A binder for this site on a TF-B3 domain-containing protein from Saliceae faces a mixed chemical problem. Aromatic rings and small side chains lie among hydroxyl groups, an acidic aspartate and a basic lysine, and covering such a surface means displacing water from both polar and nonpolar groups.

The target sequence is: MELRPLVPVDEELKHLFTKTLVADDMVDLTLVGDSYAYLTSLPTPVCDEMATKGLQVRMHPPSQRLVTVYYESKDKSFRLLRNDWAAIVKESGFAAGDKIACWACCHGLGGDFSLLIEKVTSDIECG

The starting design, an 80-residue minibinder, is: SKIEVILYRLFILVKDPNGDDAIAEFYIDVLVREAGGSEKVYDQLFDAYKKKDIDKFVEIVEKNVDPKYLSPKLMHFALN

Predicted complex (target, then binder):
């Protein structure tokens, strides 16, 4: 197995978390799971921006919006900016009870990344 | 190392009277979570940062952070 196909999707992406949305998530999304370890390992200019004004990153389709990732010191966690997330919820039709997966798509070594958030259908894990 | 980078940043911020408090909070949070402890340690470090008291900040780091992260070069930078 020496020859690999062109970059499979799972090797281009870093899974951050999978969760079932609750009511509070419809207003604010905290980036849980492996998000902390991934985001805090990014270069210091990127981390500084998330700690201060927030870092704008691109969402992958279907949304394609720019969203702001920021560090909320009160909760000691990373979040998506409220208005940006609300727009994604509306566009994607997410609701409480839906299971979503969040991925970071890394663009080289400079800490440039985008996010992919998708609804997990056919909830095999709950089975 | 990530912790060594964080400590260099924090020592600079403590010495800078115009250091950004939000950046300091972030790196203290990461330091405490990864290398050195508890909410009490967070409070002690942030208080020393707000007072710009590098000697006290270093004292708290030395007492609470695993010595493997505290190279002589790093600690010399902190105090000089």
């Amino acid at each position: 197995m020496e020859l690999r196909p062109l970059v499979p999707v799972d090797e281009e992406l870093k899974h951050l978390f999978t969760k079932t949305l609750v009511a509070d998530d419809m207003v604010d999304l905290t980036l849980v799971g492996d998000s902390y370890a991934y985001l805090t390992s990014l270069p210091t200019p990127v981390c500084d921006e998330m700690a201060t004004k927030g870092l704008q990153v691109r969402m992958h389709p279907p949304s394609q919006r720019l969203v702001t990732v920021y560090y909320e010191s009160k909760d000691k966690s990373f979040r998506l900016l409220r208005n940006d997330w609300a727009a994604i919820v509306k566009e994607s039709g997410f609701a409480a009870g839906d299971k979503i997966a969040c991925w970071a798509c890394c663009h080289g070594l400079g800490g440039d990344f985008s996010l992919l958030i998708e609804k997990v259908t056919s909830d095999i894990e709950c089975g | 190392s990530k912790i060594e980078v964080i400590l260099y940043r924090l020592f600079i911020l403590v010495k800078d009277p115009n250091g950004d408090d939000a950046i300091a909070e972030f790196y203290i949070d990461v330091l405490v979570r990864e290398a050195g402890g508890s909410e009490k340690v967070y409070d002690q470090l942030f208080d020393a940062y707000k007072k710009k008291d590098i000697d006290k900040f270093v004292e708290i780091v030395e007492k609470n952070v695993d010595p493997k992260y505290l190279s002589p070069k790093l600690m010399h930078f902190a105090l000089n």

All structures and effects on binding here are a prediction model's presumably sensible guesses, not measurements. Each round compares a variant with the baseline, the best design so far.

What does F26->V + V30->N do to the starting design? Computed binding goes down sharply. On the binder's second helix, F26 lies against target T40, C47, A51, Y71 and F78, while V30 covers target Y36 and T40. The variant cannot be placed reliably. Shrinking the ring and making its neighbour polar probably removes nonpolar packing, though the two effects cannot be separated.

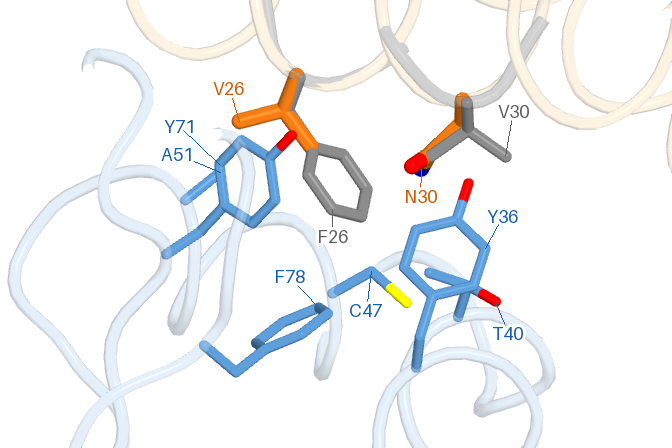
F26->V + V30->N overlaid on the earlier pose, with old side chains gray, new ones orange, and target Y36, T40, C47, A51, Y71 and F78 blue. Throughout, dashed lines are the polar contacts of just the one model drawn; only those that persist from model to model count as bonds in the text.

How does E25->S + V30->W fare? It scores far below the baseline. Binder E25 only grazes target S73, so serine has little contact to lose. Tryptophan may be too bulky for the valine's place beside target Y36 and T40, but there is no dependable pose to confirm this.

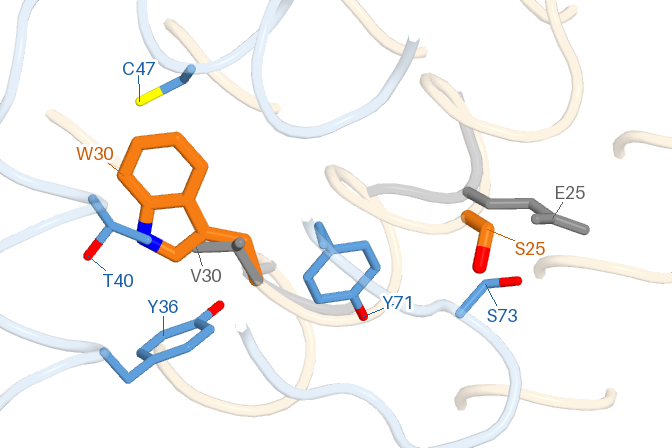
E25->S + V30->W beside target Y36, T40, C47, Y71 and S73.

What follows from E25->K + Y27->H? The modelled interaction gets stronger, and both replacements enter the baseline. Binder H27 keeps the tyrosine's hydrogen bond to target D48, while K25 reverses a charge but still only brushes target S73. These similar contacts leave the gain unexplained.

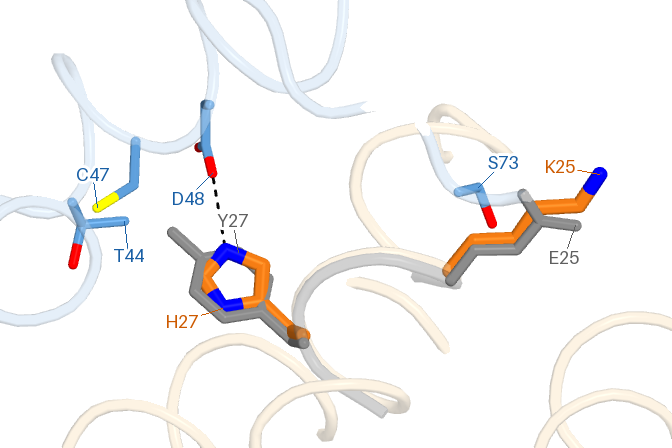
E25->K + Y27->H with target T44, C47, D48 and S73.

Where does D20->S + I23->N land? Far below the baseline. Binder position 20, in a loop, skims target T52 with either side chain. On the second helix, I23 rests against target D48 and T52, whereas asparagine keeps only D48, and binder A22 now meets T52. Losing the isoleucine's nonpolar cover is a plausible cost.

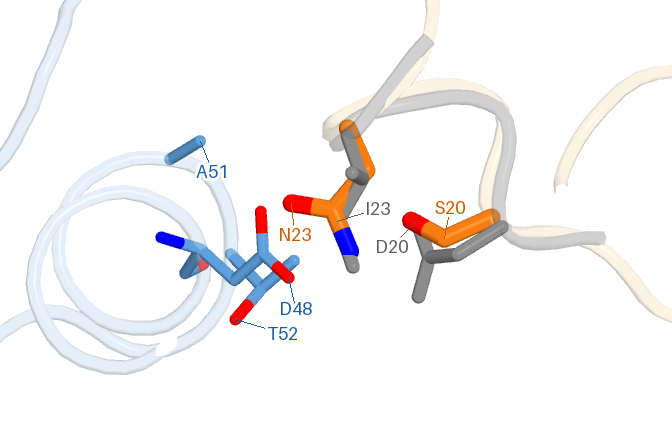
D20->S + I23->N near target D48, A51 and T52.

What is the effect of F26->Y + R33->V? The modelled interaction gets much weaker. Binder Y26 retains most of the phenylalanine's partners but loses target F78, suggesting that a hydroxyl fits poorly here. Binder V33 still touches target Y36, but lacks the arginine's reach and charge. Either replacement could be responsible.

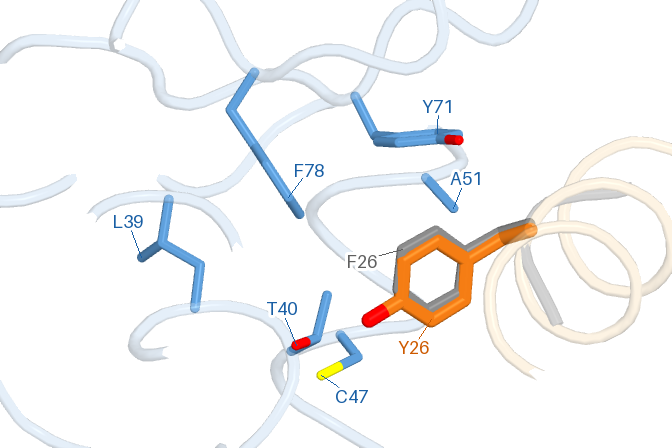
F26->Y among target L39, T40, C47, A51, Y71 and F78.

How does the design respond to R9->H + D29->W? Computed binding goes down steeply. R9, on the binder's first helix, touches target T44 and forms a salt bridge with D48. Binder D29 hydrogen-bonds to target Y71 and pairs with K76. The variant has no trustworthy pose, perhaps because a mostly neutral histidine and a bulky indole displace charges that complemented the target.

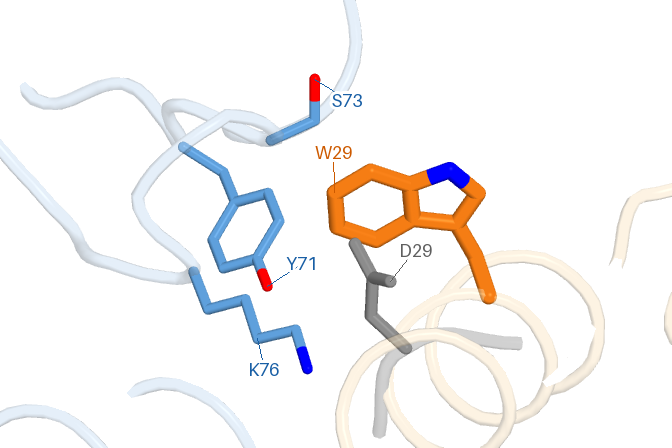
D29->W next to target Y71, S73 and K76.

What comes of K2->L + I23->R? This round scores far below the baseline. Leucine cannot make the side-chain hydrogen bond that binder K2 gives target T40, and it hardly reaches that residue. Binder R23 gains a salt bridge to target D48, but binder R9 loses its own and hydrogen-bonds to target T44. The arginines appear to compete for one carboxylate.

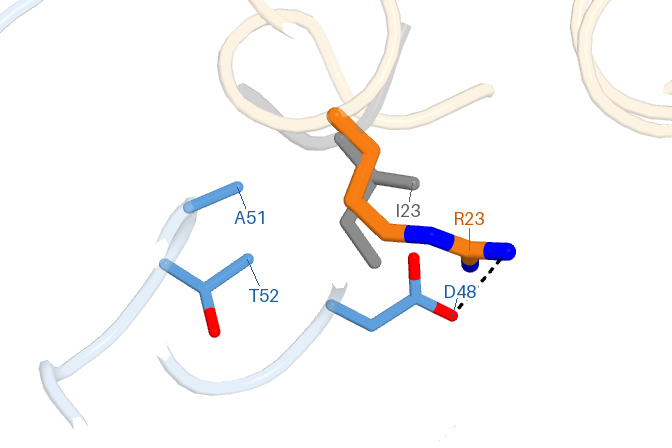
I23->R beside target D48, A51 and T52.

What happens with I6->A + V14->T? Computed binding goes up, making this the new baseline. Neither first-helix position holds a steady contact with the target, before or after. Elsewhere, binder K2 gains a hydrogen bond to the backbone of target A37 and contact with S41, binder V30 settles against target T40, and binder D29 loses its salt bridge to target K76. The benefit seems indirect, possibly through a change in how the helices sit.

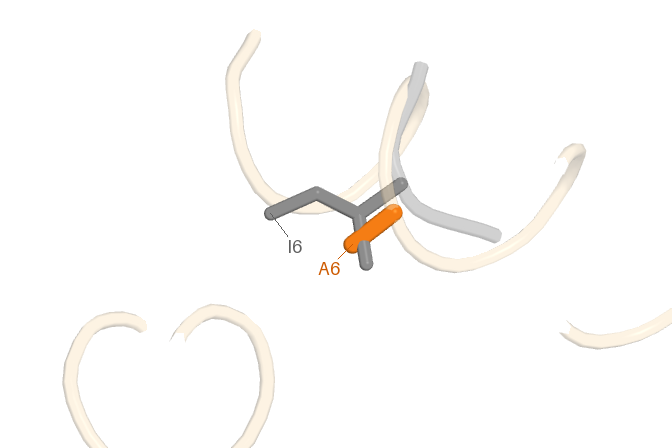
I6->A on the binder, with no target residue near enough to draw.

How does R9->N + E39->Q compare? Computed binding is about level, and the baseline stays. Binder N9 gives up the salt bridge to target D48 but hydrogen-bonds to T44. On the third helix, Q39 loses the glutamate's pairing with target K76, while elsewhere binder E34 gains a hydrogen bond to target Y36. Neither salt bridge seems indispensable, perhaps because the new bonds compensate.

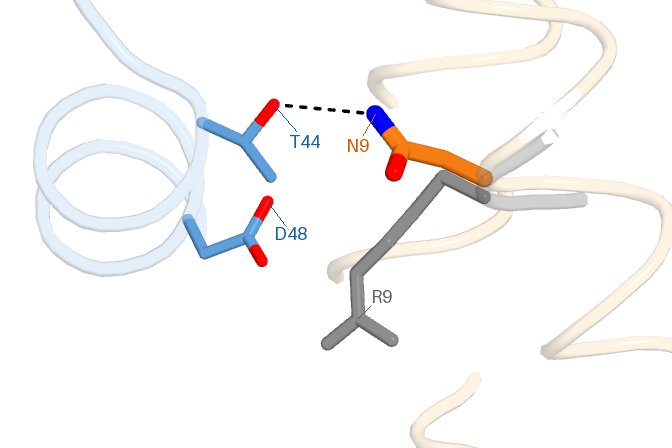
R9->N with target T44 and D48.

What does R9->H + I23->H bring? A much weaker modelled interaction. Binder H9 touches target T44 with neither the arginine's salt bridge nor the asparagine's hydrogen bond. Binder H23 still meets target D48 and T52, now with a flat, polar ring. Distant contacts change too: target K76 loses binder E39 and Y42 while regaining its bridge to D29, and binder V30 leaves target T40.

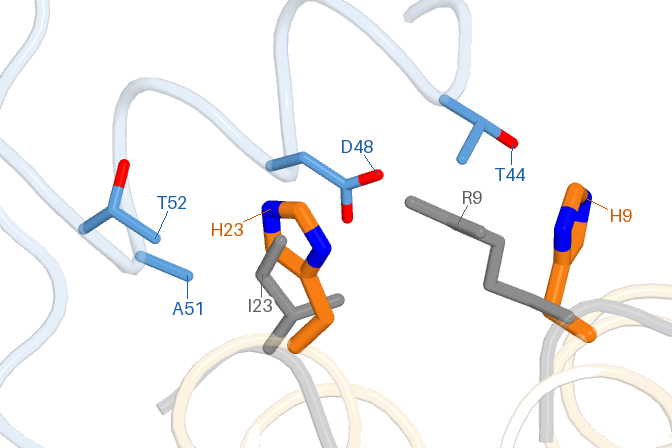
R9->H + I23->H near target T44, D48, A51 and T52.

Which way does R9->F + Y42->L move computed binding? It goes down a long way. Binder L42 touches target K76 as the tyrosine did, but F9 has no lasting target contact. The binder shifts, its K15 pairing with target D48 and its K2 losing target A37 and T40. A nonpolar ring at position 9 may be unable to hold the first helix in place.

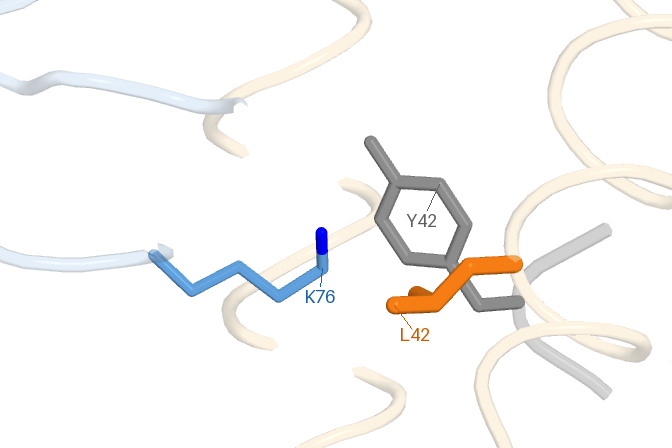
Y42->L beside target K76.

How does D20->N + H27->W turn out? It scores above the baseline, and both replacements carry forward. Binder W27 preserves the hydrogen bond to target D48 and adds packing against T44 and C47, as suits an indole with both an NH donor and a broad face. Binder N20 remains at the fringe of target T52. The contacts point to tryptophan, although no variant isolates it.

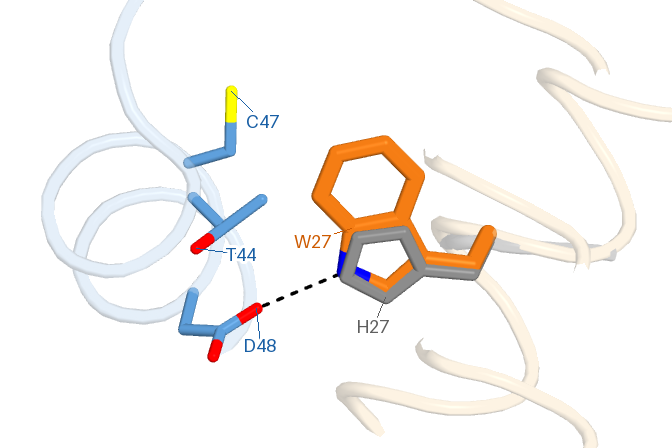
H27->W with target T44, C47 and D48.

What results from R9->Y + N20->E? The modelled interaction weakens greatly. Neither new side chain stays in contact with the target. As with phenylalanine at position 9, the pose moves, binder K15 pairs with target D48, and binder K2 lets go of target A37 and T40. The repetition suggests that a large ring is a poor substitute for this arginine.

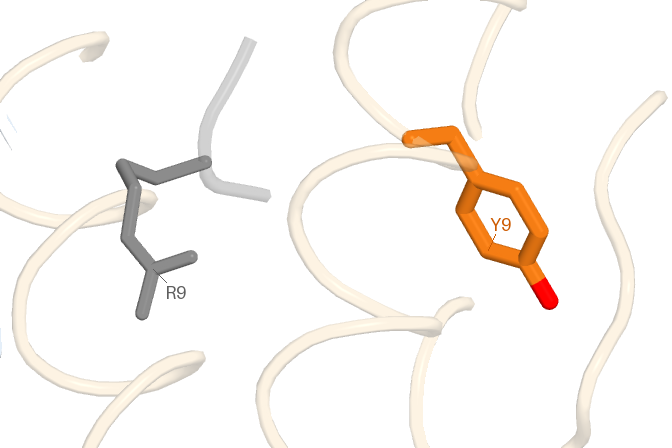
R9->Y with the old binder overlaid on the new pose and no target residue close enough to show.

Where does V30->M + Y42->W stand? It scores below the baseline. Binder M30 still touches target T40, but W42 makes only glancing contact with target K76. Binder D29 recovers its salt bridge to that lysine, while binder R33 and E34 lose hydrogen bonds to the target's K76 backbone and Y36, respectively. The larger side chains may nudge their neighbours out of place.

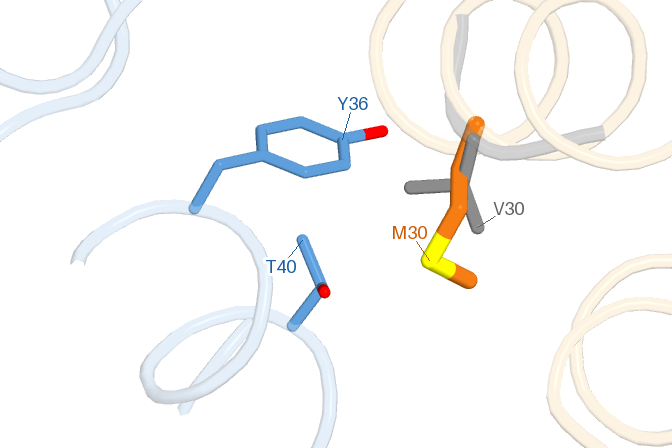
V30->M next to target Y36 and T40.

What does R9->E + D29->M do? Computed binding goes far down. No reliable placement emerges. In the baseline's pose, binder E9 would bring a negative charge toward target D48, and M29 could not reproduce the aspartate's hydrogen bond to target Y71. Both are plausible costs.

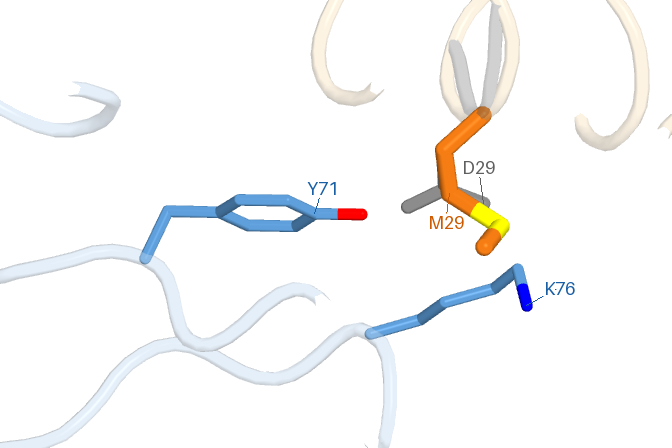
D29->M overlaid on the earlier pose, near target Y71 and K76.

How does F26->W + E34->A perform? The modelled interaction becomes far weaker. The variant's position on the target is uncertain. Tryptophan may overfill the space that binder F26 occupies between the target's helical residues and its Y71 and F78, while alanine cannot keep binder E34's hydrogen bond to target Y36.

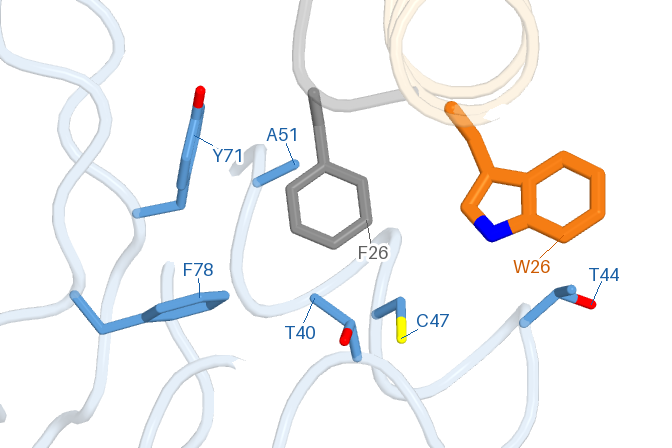
F26->W overlaid on the earlier pose, among target T40, T44, C47, A51, Y71 and F78.

What about N20->S + I23->R? Computed binding goes down. Binder S20 stays marginal to target T52, and R23 lies against target D48 and T52 as isoleucine does, this time without a salt bridge. The contacts do not explain the drop, though a compact nonpolar side chain may simply fit better.

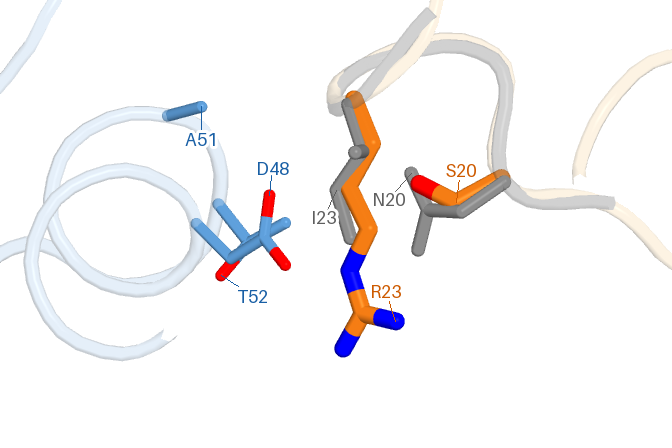
N20->S + I23->R beside target D48, A51 and T52.

What is the outcome of K2->A + N20->Q? The variant scores far below the baseline. It cannot be positioned with confidence. Alanine lacks the amine and long chain with which binder K2 engages target A37, T40 and S41. Since binder N20 scarcely meets target T52, losing the lysine is the likelier cause.

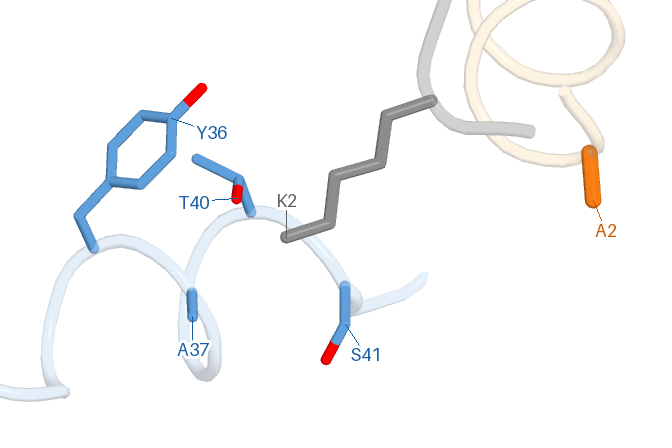
K2->A overlaid on the earlier pose, with target Y36, A37, T40 and S41.

The best design overall is the baseline set by D20->N + H27->W. It differs from the start by I6->A + V14->T + D20->N + E25->K + Y27->W, scores far above it, and has a confidently predicted interface.

Its sequence is: SKIEVALYRLFILTKDPNGNDAIAKFWIDVLVREAGGSEKVYDQLFDAYKKKDIDKFVEIVEKNVDPKYLSPKLMHFALN

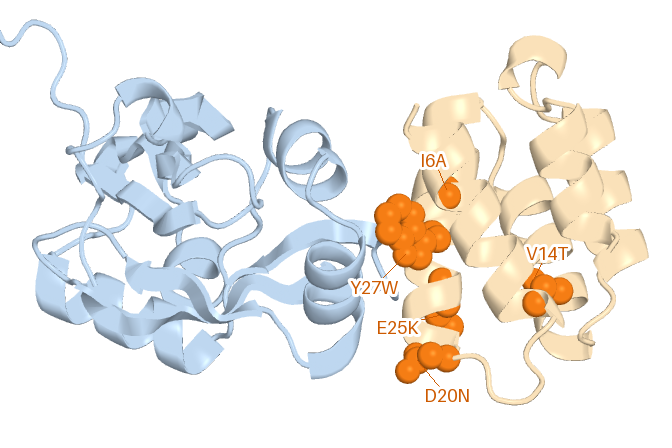
The whole final complex, with the target pale blue, the binder pale orange and side chains that differ from the start as orange spheres.

Because replacements come in pairs, preferences at single positions are inferences. The predictions favor a nonpolar centre on the binder's second helix: F26 against target T40, C47, A51, Y71 and F78, flanked by compact I23 and V30. Beside it they favor W27, a broad ring that also donates a hydrogen bond to target D48, and D29 as a partner for target Y71.

Around that centre, the predictions favor polar anchors. Binder K2 bonds to target A37 and T40, and position 9 takes a side chain that bonds to target D48 or T44, as arginine and asparagine respectively do. Binder R33 and E34 meet target Y36, while E39 and Y42 meet target K76, although the E39 charge appears dispensable. The predictions argue against resizing F26 or adding a hydroxyl to it, polar or charged residues at 23, polar or larger ones at 30, rings or an acid at 9, and nonpolar replacements for K2 or D29.